# Nanobody design against an Acinetobacter Rieske domain-containing protein

Target sequence, possibly a single domain of the Acinetobacter protein: MIQQWIPILPSVLLEPKEVIQAFVQDIEVVIWRSEQGRVQIWENRCPHRSVRLSLGEVHGESLICAYHGWQFSADHGQCQRIPAQPTQRVPSTLCSTTYAVAEHDGMIWFGGHSHENQSLDMPQSSSYHHYAGSVHLQGDLTDIQQVLSAWGTQIAPWQWQLTQADLDAMLWLTPIQQDQAMLHMMKHSSHSLADAFHRLQKIRDQIENKQEISYV

Starting nanobody (VHH), 122 residues: QVQLQESGGGLVQAGGSLRLSCAASGTNSKIFNEGWYRQAPGKERELVASIQFGWLTNYADSVKGRFTISRDNAKNTVYLQMNSLKPEDTAVYYCAVDTSFGGPFSEGNDYWGQGTQVTVSS

Folding the sequences together gives this model.
Amino acid sequence: MIQQWIPILPSVLLEPKEVIQAFVQDIEVVIWRSEQGRVQIWENRCPHRSVRLSLGEVHGESLICAYHGWQFSADHGQCQRIPAQPTQRVPSTLCSTTYAVAEHDGMIWFGGHSHENQSLDMPQSSSYHHYAGSVHLQGDLTDIQQVLSAWGTQIAPWQWQLTQADLDAMLWLTPIQQDQAMLHMMKHSSHSLADAFHRLQKIRDQIENKQEISYV
Amino acid sequence: QVQLQESGGGLVQAGGSLRLSCAASGTNSKIFNEGWYRQAPGKERELVASIQFGWLTNYADSVKGRFTISRDNAKNTVYLQMNSLKPEDTAVYYCAVDTSFGGPFSEGNDYWGQGTQVTVSS
């Protein structure tokens, strides 16, 4: 069950008309931005034949499925057009599965179904607008969160401010599965990108060494 | 869907160089993670180098300073430049790409090439 807003994708990685496959809490999603800049998060399955919608393309305010060209609107995922039957009324129940989405502080947030039509109310971190990379994490989510809390101060359920003296940055955690996550870093403009990304890799290595301690 | 075409393997003497290429086709999705893996006889497959988001590179310790991963966006092709090759670099090299952001850790990649043999003679 999804109960919280979850950071899923740095906004800078998704340009208008782009489509990205992503994962959050055992859900495969498609994240896409309309031509007008609206961001969408849907289940990554076309209702027709379960083809990944992330293989498709954006036309205006709609996502076109790659397989048979079915067209789904950014307005509630409603199928707007079936090319083989262009004049027929499309049933109102023929929709892609949509999830709540918000953009805040340079991050795209996943809200599942529990946050539909709710606004995101999160601390603003205006000093950390420079994307410094993302890494995959392999490990138990509880253990990951414990390691992150040793590196920084948790300021929200999925967000830590680094407390190391030489780098002014924020970390964002995306839970993918029970034993997998994605970690994103946003840094202050005063720090080098290479140093920030190196720090992010060190954090990953510490997490994965803790999780990979052999019992041989 | 995604198809990967590897090339550039072969036989080379120790101290020599090879450049591996991997061209991706068959997707409109943004590719966020591309990597080279290798598997020597009797060994497990290991990461050699990866390039994330088009520029964030990572290398196995055994190849740092000798191997360079890079990408040509116009050709949708990732390269592995291998210099100062050693007999222990002998392996089948696999290209892998991940068209998902934050994909599951089955190996962190959605699609794999068929592999190209690199053999380094002493």
């Amino acid at each position: 069950m999804i109960q919280q807003w979850i950071p899923i994708l740095p906004s800078v990685l998704l340009e208008p008309k782009e489509v990205i496959q992503a994962f959050v809490q055992d859900i495969e999603v498609v994240i896409w931005r309309s031509e007008q800049g609206r961001v969408q998060i849907w289940e990554n399955r076309c209702p027709h034949r379960s083809v990944r919608l992330s293989l498709g393309e954006v036309h205006g305010e709609s996502l076109i499925c790659a397989y048979h060209g079915w067209q789904f609107s950014a307005d509630h995922g409603q199928c707007q057009r079936i090319p083989a039957q262009p004049t027929q009324r499309v049933p109102s129940t023929l929709c892609s599965t949509t999830y709540a989405v918000a953009e805040h502080d340079g991050m795209i947030w996943f809200g599942g179904h529990s946050h539909e039509n709710q606004s995101l109310d999160m601390p603003q971190s205006s000093s950390y607008h420079h994307y410094a990379g993302s890494v995959h994490l392999q490990g138990d989510l509880t253990d990951i969160q414990q390691v992150l809390s040793a590196w920084g101060t948790q300021i929200a359920p999925w967000q830590w401010q680094l407390t190391q003296a030489d780098l002014d940055a924020m970390l964002w955690l995306t839970p993918i599965q029970q034993d997998q996550a994605m970690l994103h870093m946003m840094k202050h403009s005063s720090h080098s990108l290479a140093d920030a990304f190196h720090r992010l890799q060190k954090i990953r290595d510490q997490i994965e060494n803790k999780q990979e301690i052999s019992y041989v | 869907q995604v198809q990967l075409q590897e090339s550039g393997g072969g036989l080379v003497q120790a101290g020599g160089s090879l450049r591996l290429s991997c061209a991706a086709s068959g997707t409109n999705s943004k590719i966020f993670n591309e990597g080279w893996y290798r598997q020597a006889p009797g060994k497990e497959r290991e990461l050699v180098a990866s390039i994330q988001f088009g520029w964030l590179t990572n290398y196995a310790d055994s190849v740092k300073g000798r191997f360079t991963i890079s990408r040509d966006n116009a050709k949708n092709t990732v390269y592995l430049q291998m210099n100062s090759l050693k007999p222990e670099d002998t392996a089948v090299y696999y290209c892998a790409v991940d068209t998902s952001f934050g994909g599951p850790f089955s190996e962190g990649n959605d699609y794999w090439g068929q592999g190209t043999q690199v053999t380094v003679s002493s």

The site was a set of target strands with neighbouring helices. In the starting design, CDR1 lay by target L13, E18 and I20, CDR2 reached from target S134 to F197 and Q201, and CDR3 spanned the strands from target Q21 to Q180. Numbering is sequential along each chain, not by an antibody scheme, and all substitutions were in the binder. Every structure and outcome here was computed, not measured, and real binding may differ.

1. The first mutant combined L56F in CDR2 with G103A in CDR3. L56 had rested against target F197, and the backbone of G103 had hydrogen-bonded to target H136. The pair outperformed the starting design in silico and became the current lead. F56 spread across target V135, F197, L200 and Q201, while A103 met target F23 in place of the H136 bond. Both added nonpolar contact, so neither could be credited alone.

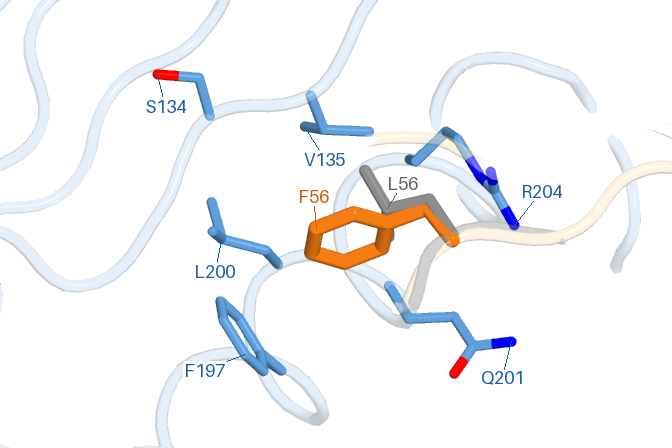
L56F near target V135, F197, L200 and Q201, with the old binder laid onto the new pose; the old side chain is gray, the new one orange and target residues blue. These views use one predicted model apiece and draw its polar contacts as dashes; the text goes by what most predictions agree on, which may be fewer bonds.

2. F56A removed the ring lying against target V135, F197, L200 and Q201. The prediction was about level with the current lead, which kept F56. Alanine only grazed target V135, Q201 and R204, suggesting that the ring's broad contact contributed less than its appearance implied.

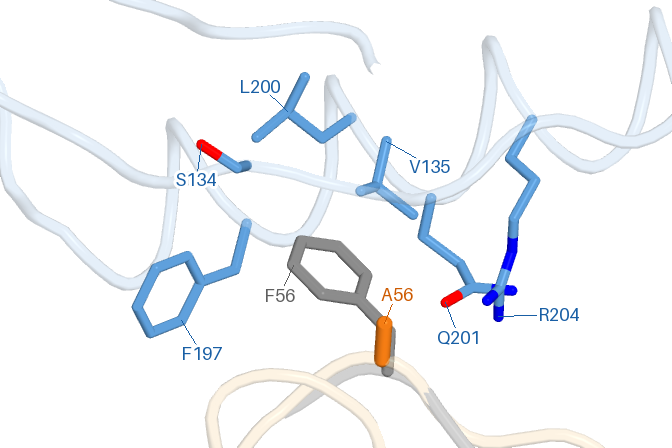
F56A with target V135, F197, L200, Q201 and R204.

3. S100T added a methyl group to a CDR3 serine that touched target Q21. Predicted binding was essentially unchanged, and serine stayed. Threonine hydrogen-bonded to target Q21 and reached F23, but either small hydroxyl side chain appeared adequate.

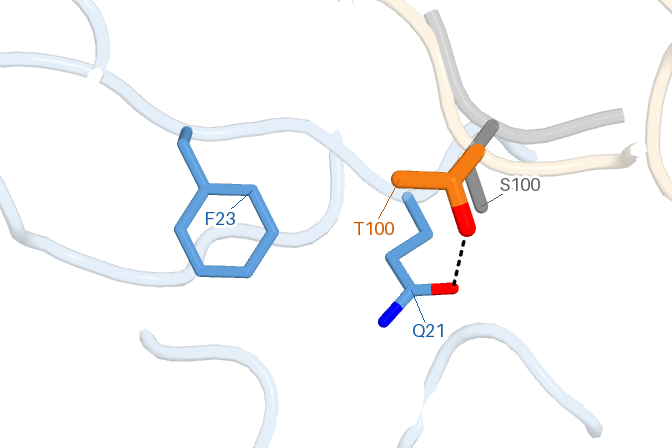
S100T beside target Q21 and F23.

4. D110Y replaced a CDR3 aspartate that only brushed target Q21. This mutant tied with the current lead in silico and was not adopted. The tyrosine found no lasting partner, and contacts gained elsewhere in the loop, such as binder P104 with target I176, brought no evident advantage.

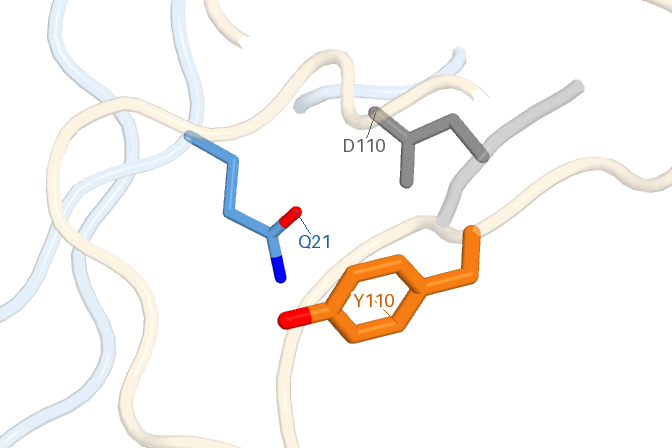
D110Y and target Q21.

5. S29K lengthened a CDR1 residue that had made no consistent contact with the target. It came out ahead in the prediction and was carried forward. The lysine hydrogen-bonded to the backbone of target S54 and G56. Its long, flexible chain probably delivered a charged amine to carbonyls that serine could not reach.

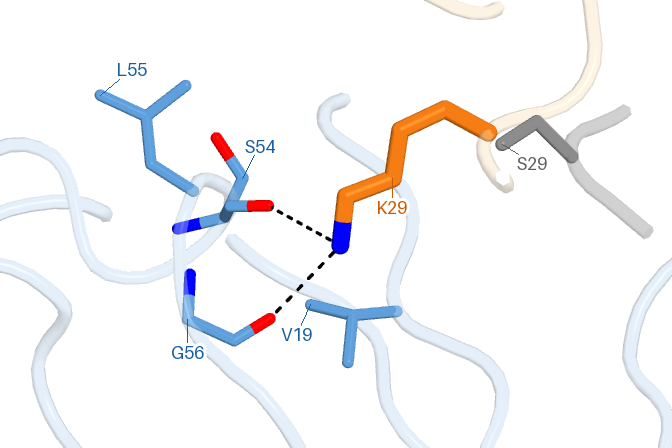
S29K with target V19, S54, L55 and G56.

6. F101N put a small polar residue in CDR3 where phenylalanine had nestled among target L9, P10, L13, S134, M182 and H184, its backbone bonded to that of target Q21. The mutant was predicted to bind worse and was dropped. Asparagine preserved the backbone bond, but its side chain met only target L9. Leaving this largely hydrophobic pocket underfilled was the likely cost.

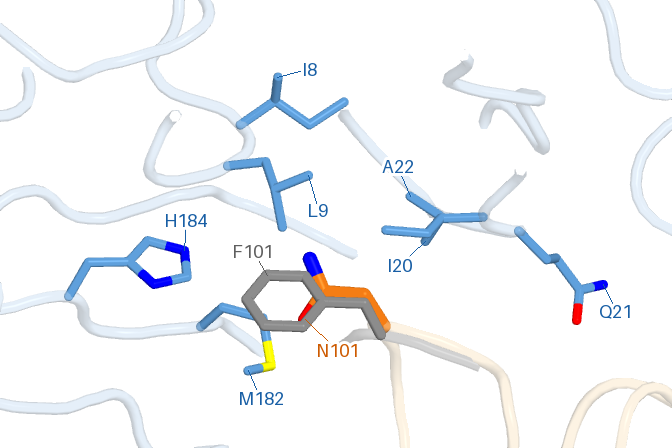
F101N among target L9, Q21, A22, M182 and H184.

7. F53L exchanged a CDR2 ring, in contact with target S134 and M182, for a branched aliphatic chain. The two designs were comparable in the prediction, so F53 remained. Leucine touched target S134 and V135, and binder Q52 lost its hydrogen bond to the target H136 backbone. Aromaticity did not seem necessary here.

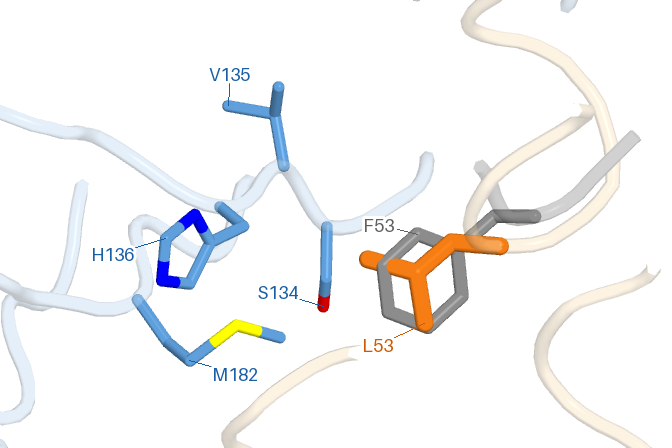
F53L with target S134, V135, H136 and M182.

8. A103R extended the CDR3 alanine that sat against target F23. It outperformed the current lead in silico and took its place. Arginine kept the F23 contact and hydrogen-bonded to target Q21. Binder S100 also gained a bond to the Q21 backbone, and binder P104 moved from target H136 to F23 and Q177. Arginine probably suited this spot because it could lie along an aromatic ring while offering a polar tip to the nearby amide.

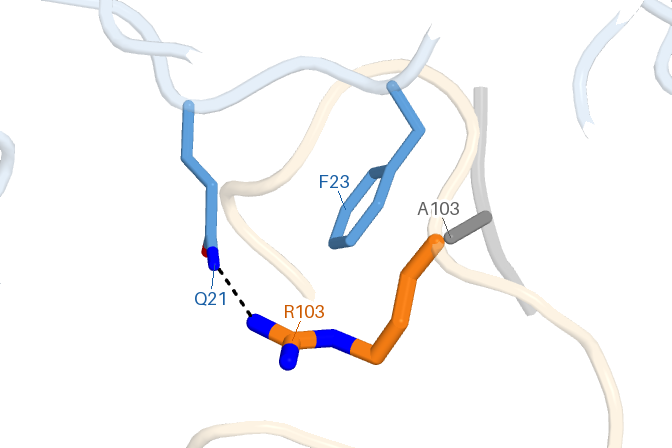
A103R beside target Q21 and F23.

9. N58D in CDR2 was paired with R103G. N58 had touched target Y215, and R103 had engaged target Q21 and F23. The mutant came out behind in the prediction and was set aside. The pose shifted, and D58 formed salt bridges with target R204 and K210 but also approached the like-charged E208. Glycine gave up the arginine's contacts, and binder P104 left target F23 and Q177. Either substitution could have been responsible, and the salt bridges were not enough to compensate.

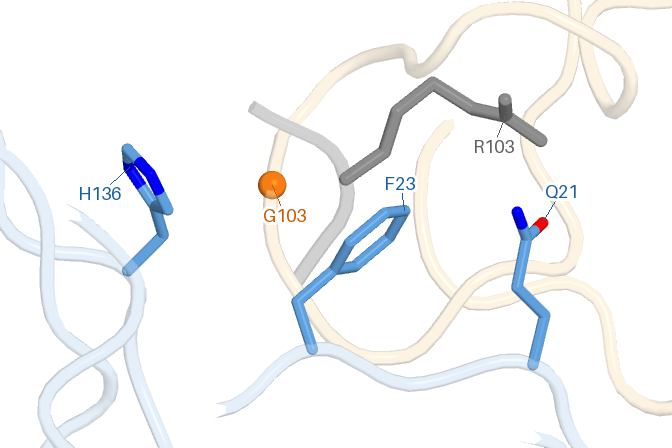
R103G with target Q21, F23 and H136.

10. F56L and F105L turned two rings into leucines. F56 had contacted target V135, L200 and Q201, while F105 in CDR3 had lain against target H136 and Q138, with a backbone hydrogen bond to Q180. No clear difference emerged in silico, and both phenylalanines were retained. L105 preserved those interactions, L56 touched target Q201 and R204, and binder W55 picked up target S134, L200 and Q201. Neither ring seemed essential, although W55 may have masked a loss.

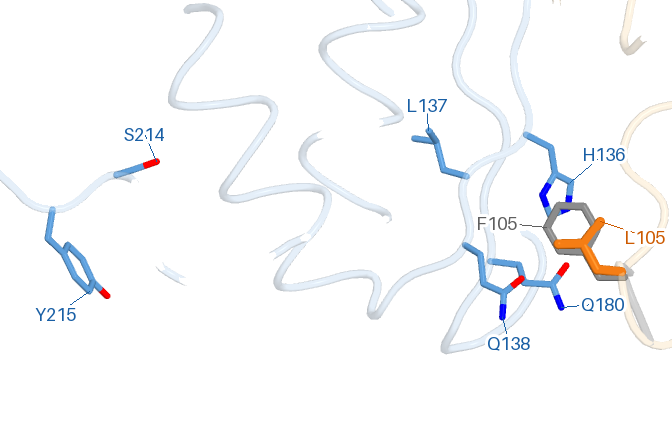
F105L near target H136, L137, Q138 and Q180.

11. R103G, again removing the side chain that met target Q21 and F23, was combined with S106D at a CDR3 position with no regular target partner. This mutant underperformed by a wide margin in silico and was discarded. Glycine made only glancing contacts, D106 made no stable ones, and binder Q52 and S100 lost hydrogen bonds to the target backbone. Both double mutants lacking R103 had fallen behind, which pointed to the arginine, but the new acid may have added its own penalty.

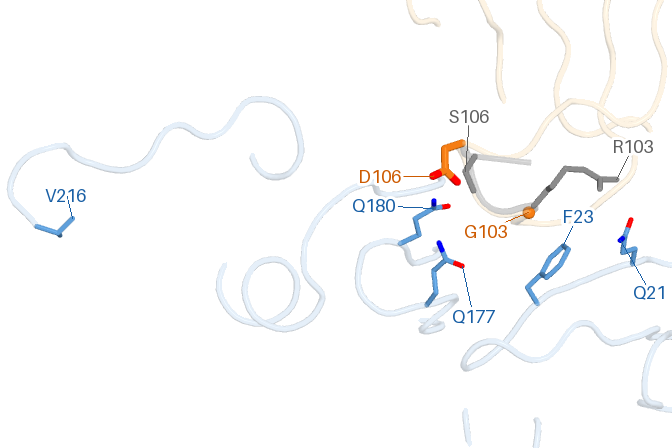
R103G and S106D with target Q21, F23, Q177 and Q180.

12. G102N gave a side chain to a CDR3 glycine that skimmed target F23, H136, I176 and M182. Predicted binding was worse, so glycine stayed. Asparagine contacted target A22, F23 and I176 and hydrogen-bonded to the F23 backbone, but binder K29 lost its bond to target S54 and binder K30 slipped off target L13. The added bulk may have nudged the nanobody at the expense of CDR1.

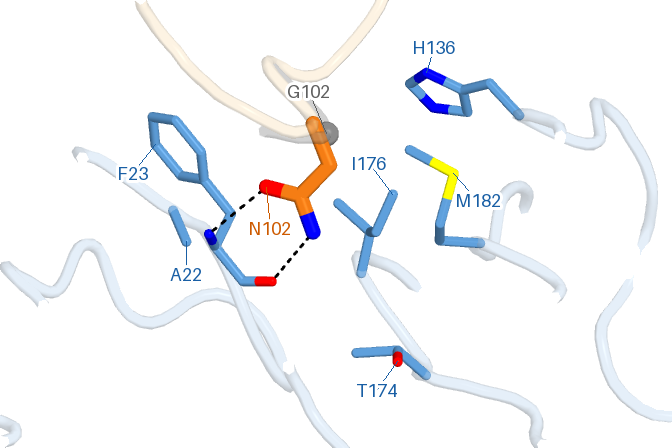
G102N among target A22, F23, H136, I176 and M182.

13. F101W enlarged the ring in the pocket lined by target L9, P10, L13, M182 and H184. The mutant was predicted to bind better and became the current lead. Tryptophan kept those contacts, also met target A22 and S134, and hydrogen-bonded to the backbone of target I8. Its own backbone now paired with target F23 as well as Q21. The indole probably filled the pocket more completely while supplying an NH donor that phenylalanine lacked, consistent with the loss seen for the smaller asparagine.

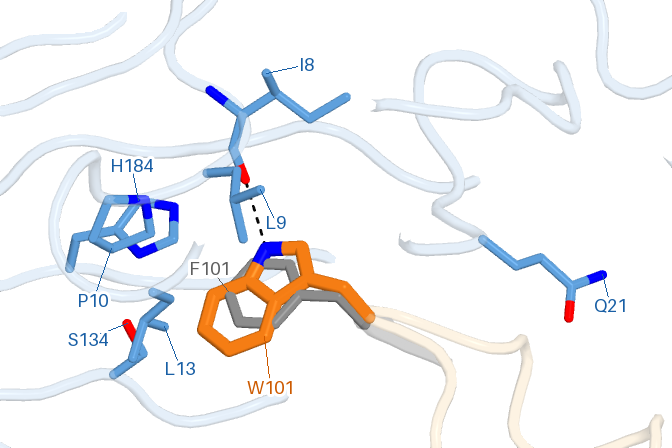
F101W among target I8, L9, P10, L13, S134 and H184.

14. F32L altered the CDR1 residue resting on target I20. It underperformed in silico and was not kept. Leucine still touched I20, but binder K29 lost a bond to the target V19 backbone and binder Q52 lost its hold on target H136. The ring may have helped position the surrounding loops, since the direct contact alone did not explain the result.

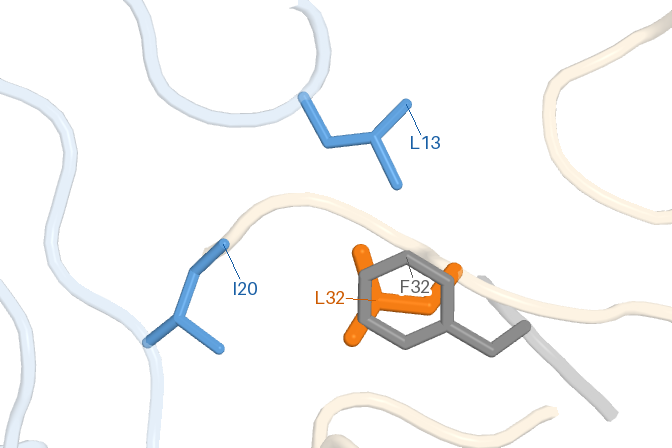
F32L with target L13 and I20.

15. D110E added a methylene to the aspartate at the fringe of target Q21. It came out behind the current lead in the prediction, and D110 was retained. Glutamate had no steady partner, and binder K29, K30 and Q52 lost bonds to the backbone of target V19, L13 and H136, respectively. Tyrosine had been tolerated here, so size alone was an unlikely cause, and the local contacts offered no explanation.

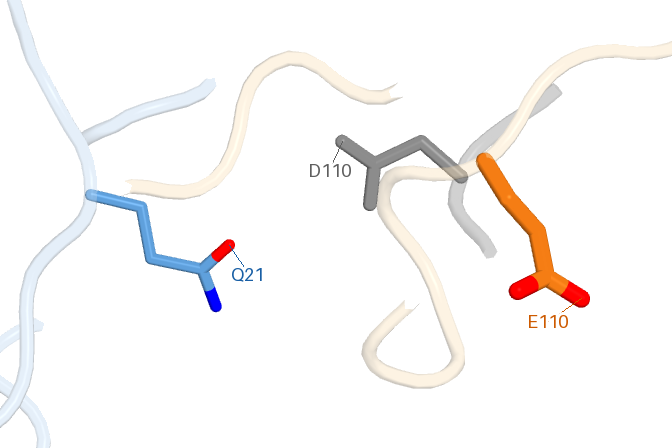
D110E and target Q21.

The best design overall was mutant 13, carrying S29K, L56F, F101W and G103R relative to the start. It was predicted to bind far better than the starting nanobody, with a confidently modelled interface.

Final sequence: QVQLQESGGGLVQAGGSLRLSCAASGTNKKIFNEGWYRQAPGKERELVASIQFGWFTNYADSVKGRFTISRDNAKNTVYLQMNSLKPEDTAVYYCAVDTSWGRPFSEGNDYWGQGTQVTVSS

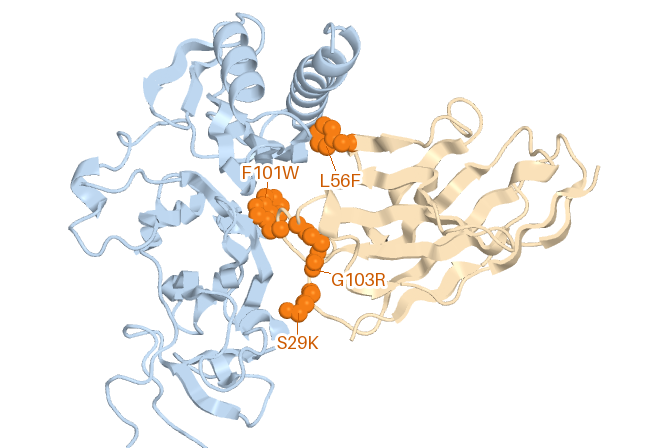
The final complex, with the target pale blue, the binder pale orange and side chains that differ from the start shown as orange spheres.

The predictions favored an interface centred on CDR3. Binder position 101 did best with a large aromatic, tryptophan, filling the pocket of target L9, P10, L13, M182 and H184 and bonding to the I8 backbone. At binder 103 they favored arginine, spanning target F23 and Q21. In CDR1 they favored lysine at 29 to reach target backbone near S54, and phenylalanine at 32 over target I20. Binder K30, salt-bridged to target E18, was never varied. Binder 53 and 105 accepted leucine, 56 accepted leucine or alanine, and 100 accepted threonine. The predictions argued against a small polar residue at 101, asparagine in place of G102, leucine at 32 and glutamate at 110. They also disfavored glycine at 103, although the return to it was only tried alongside a new aspartate.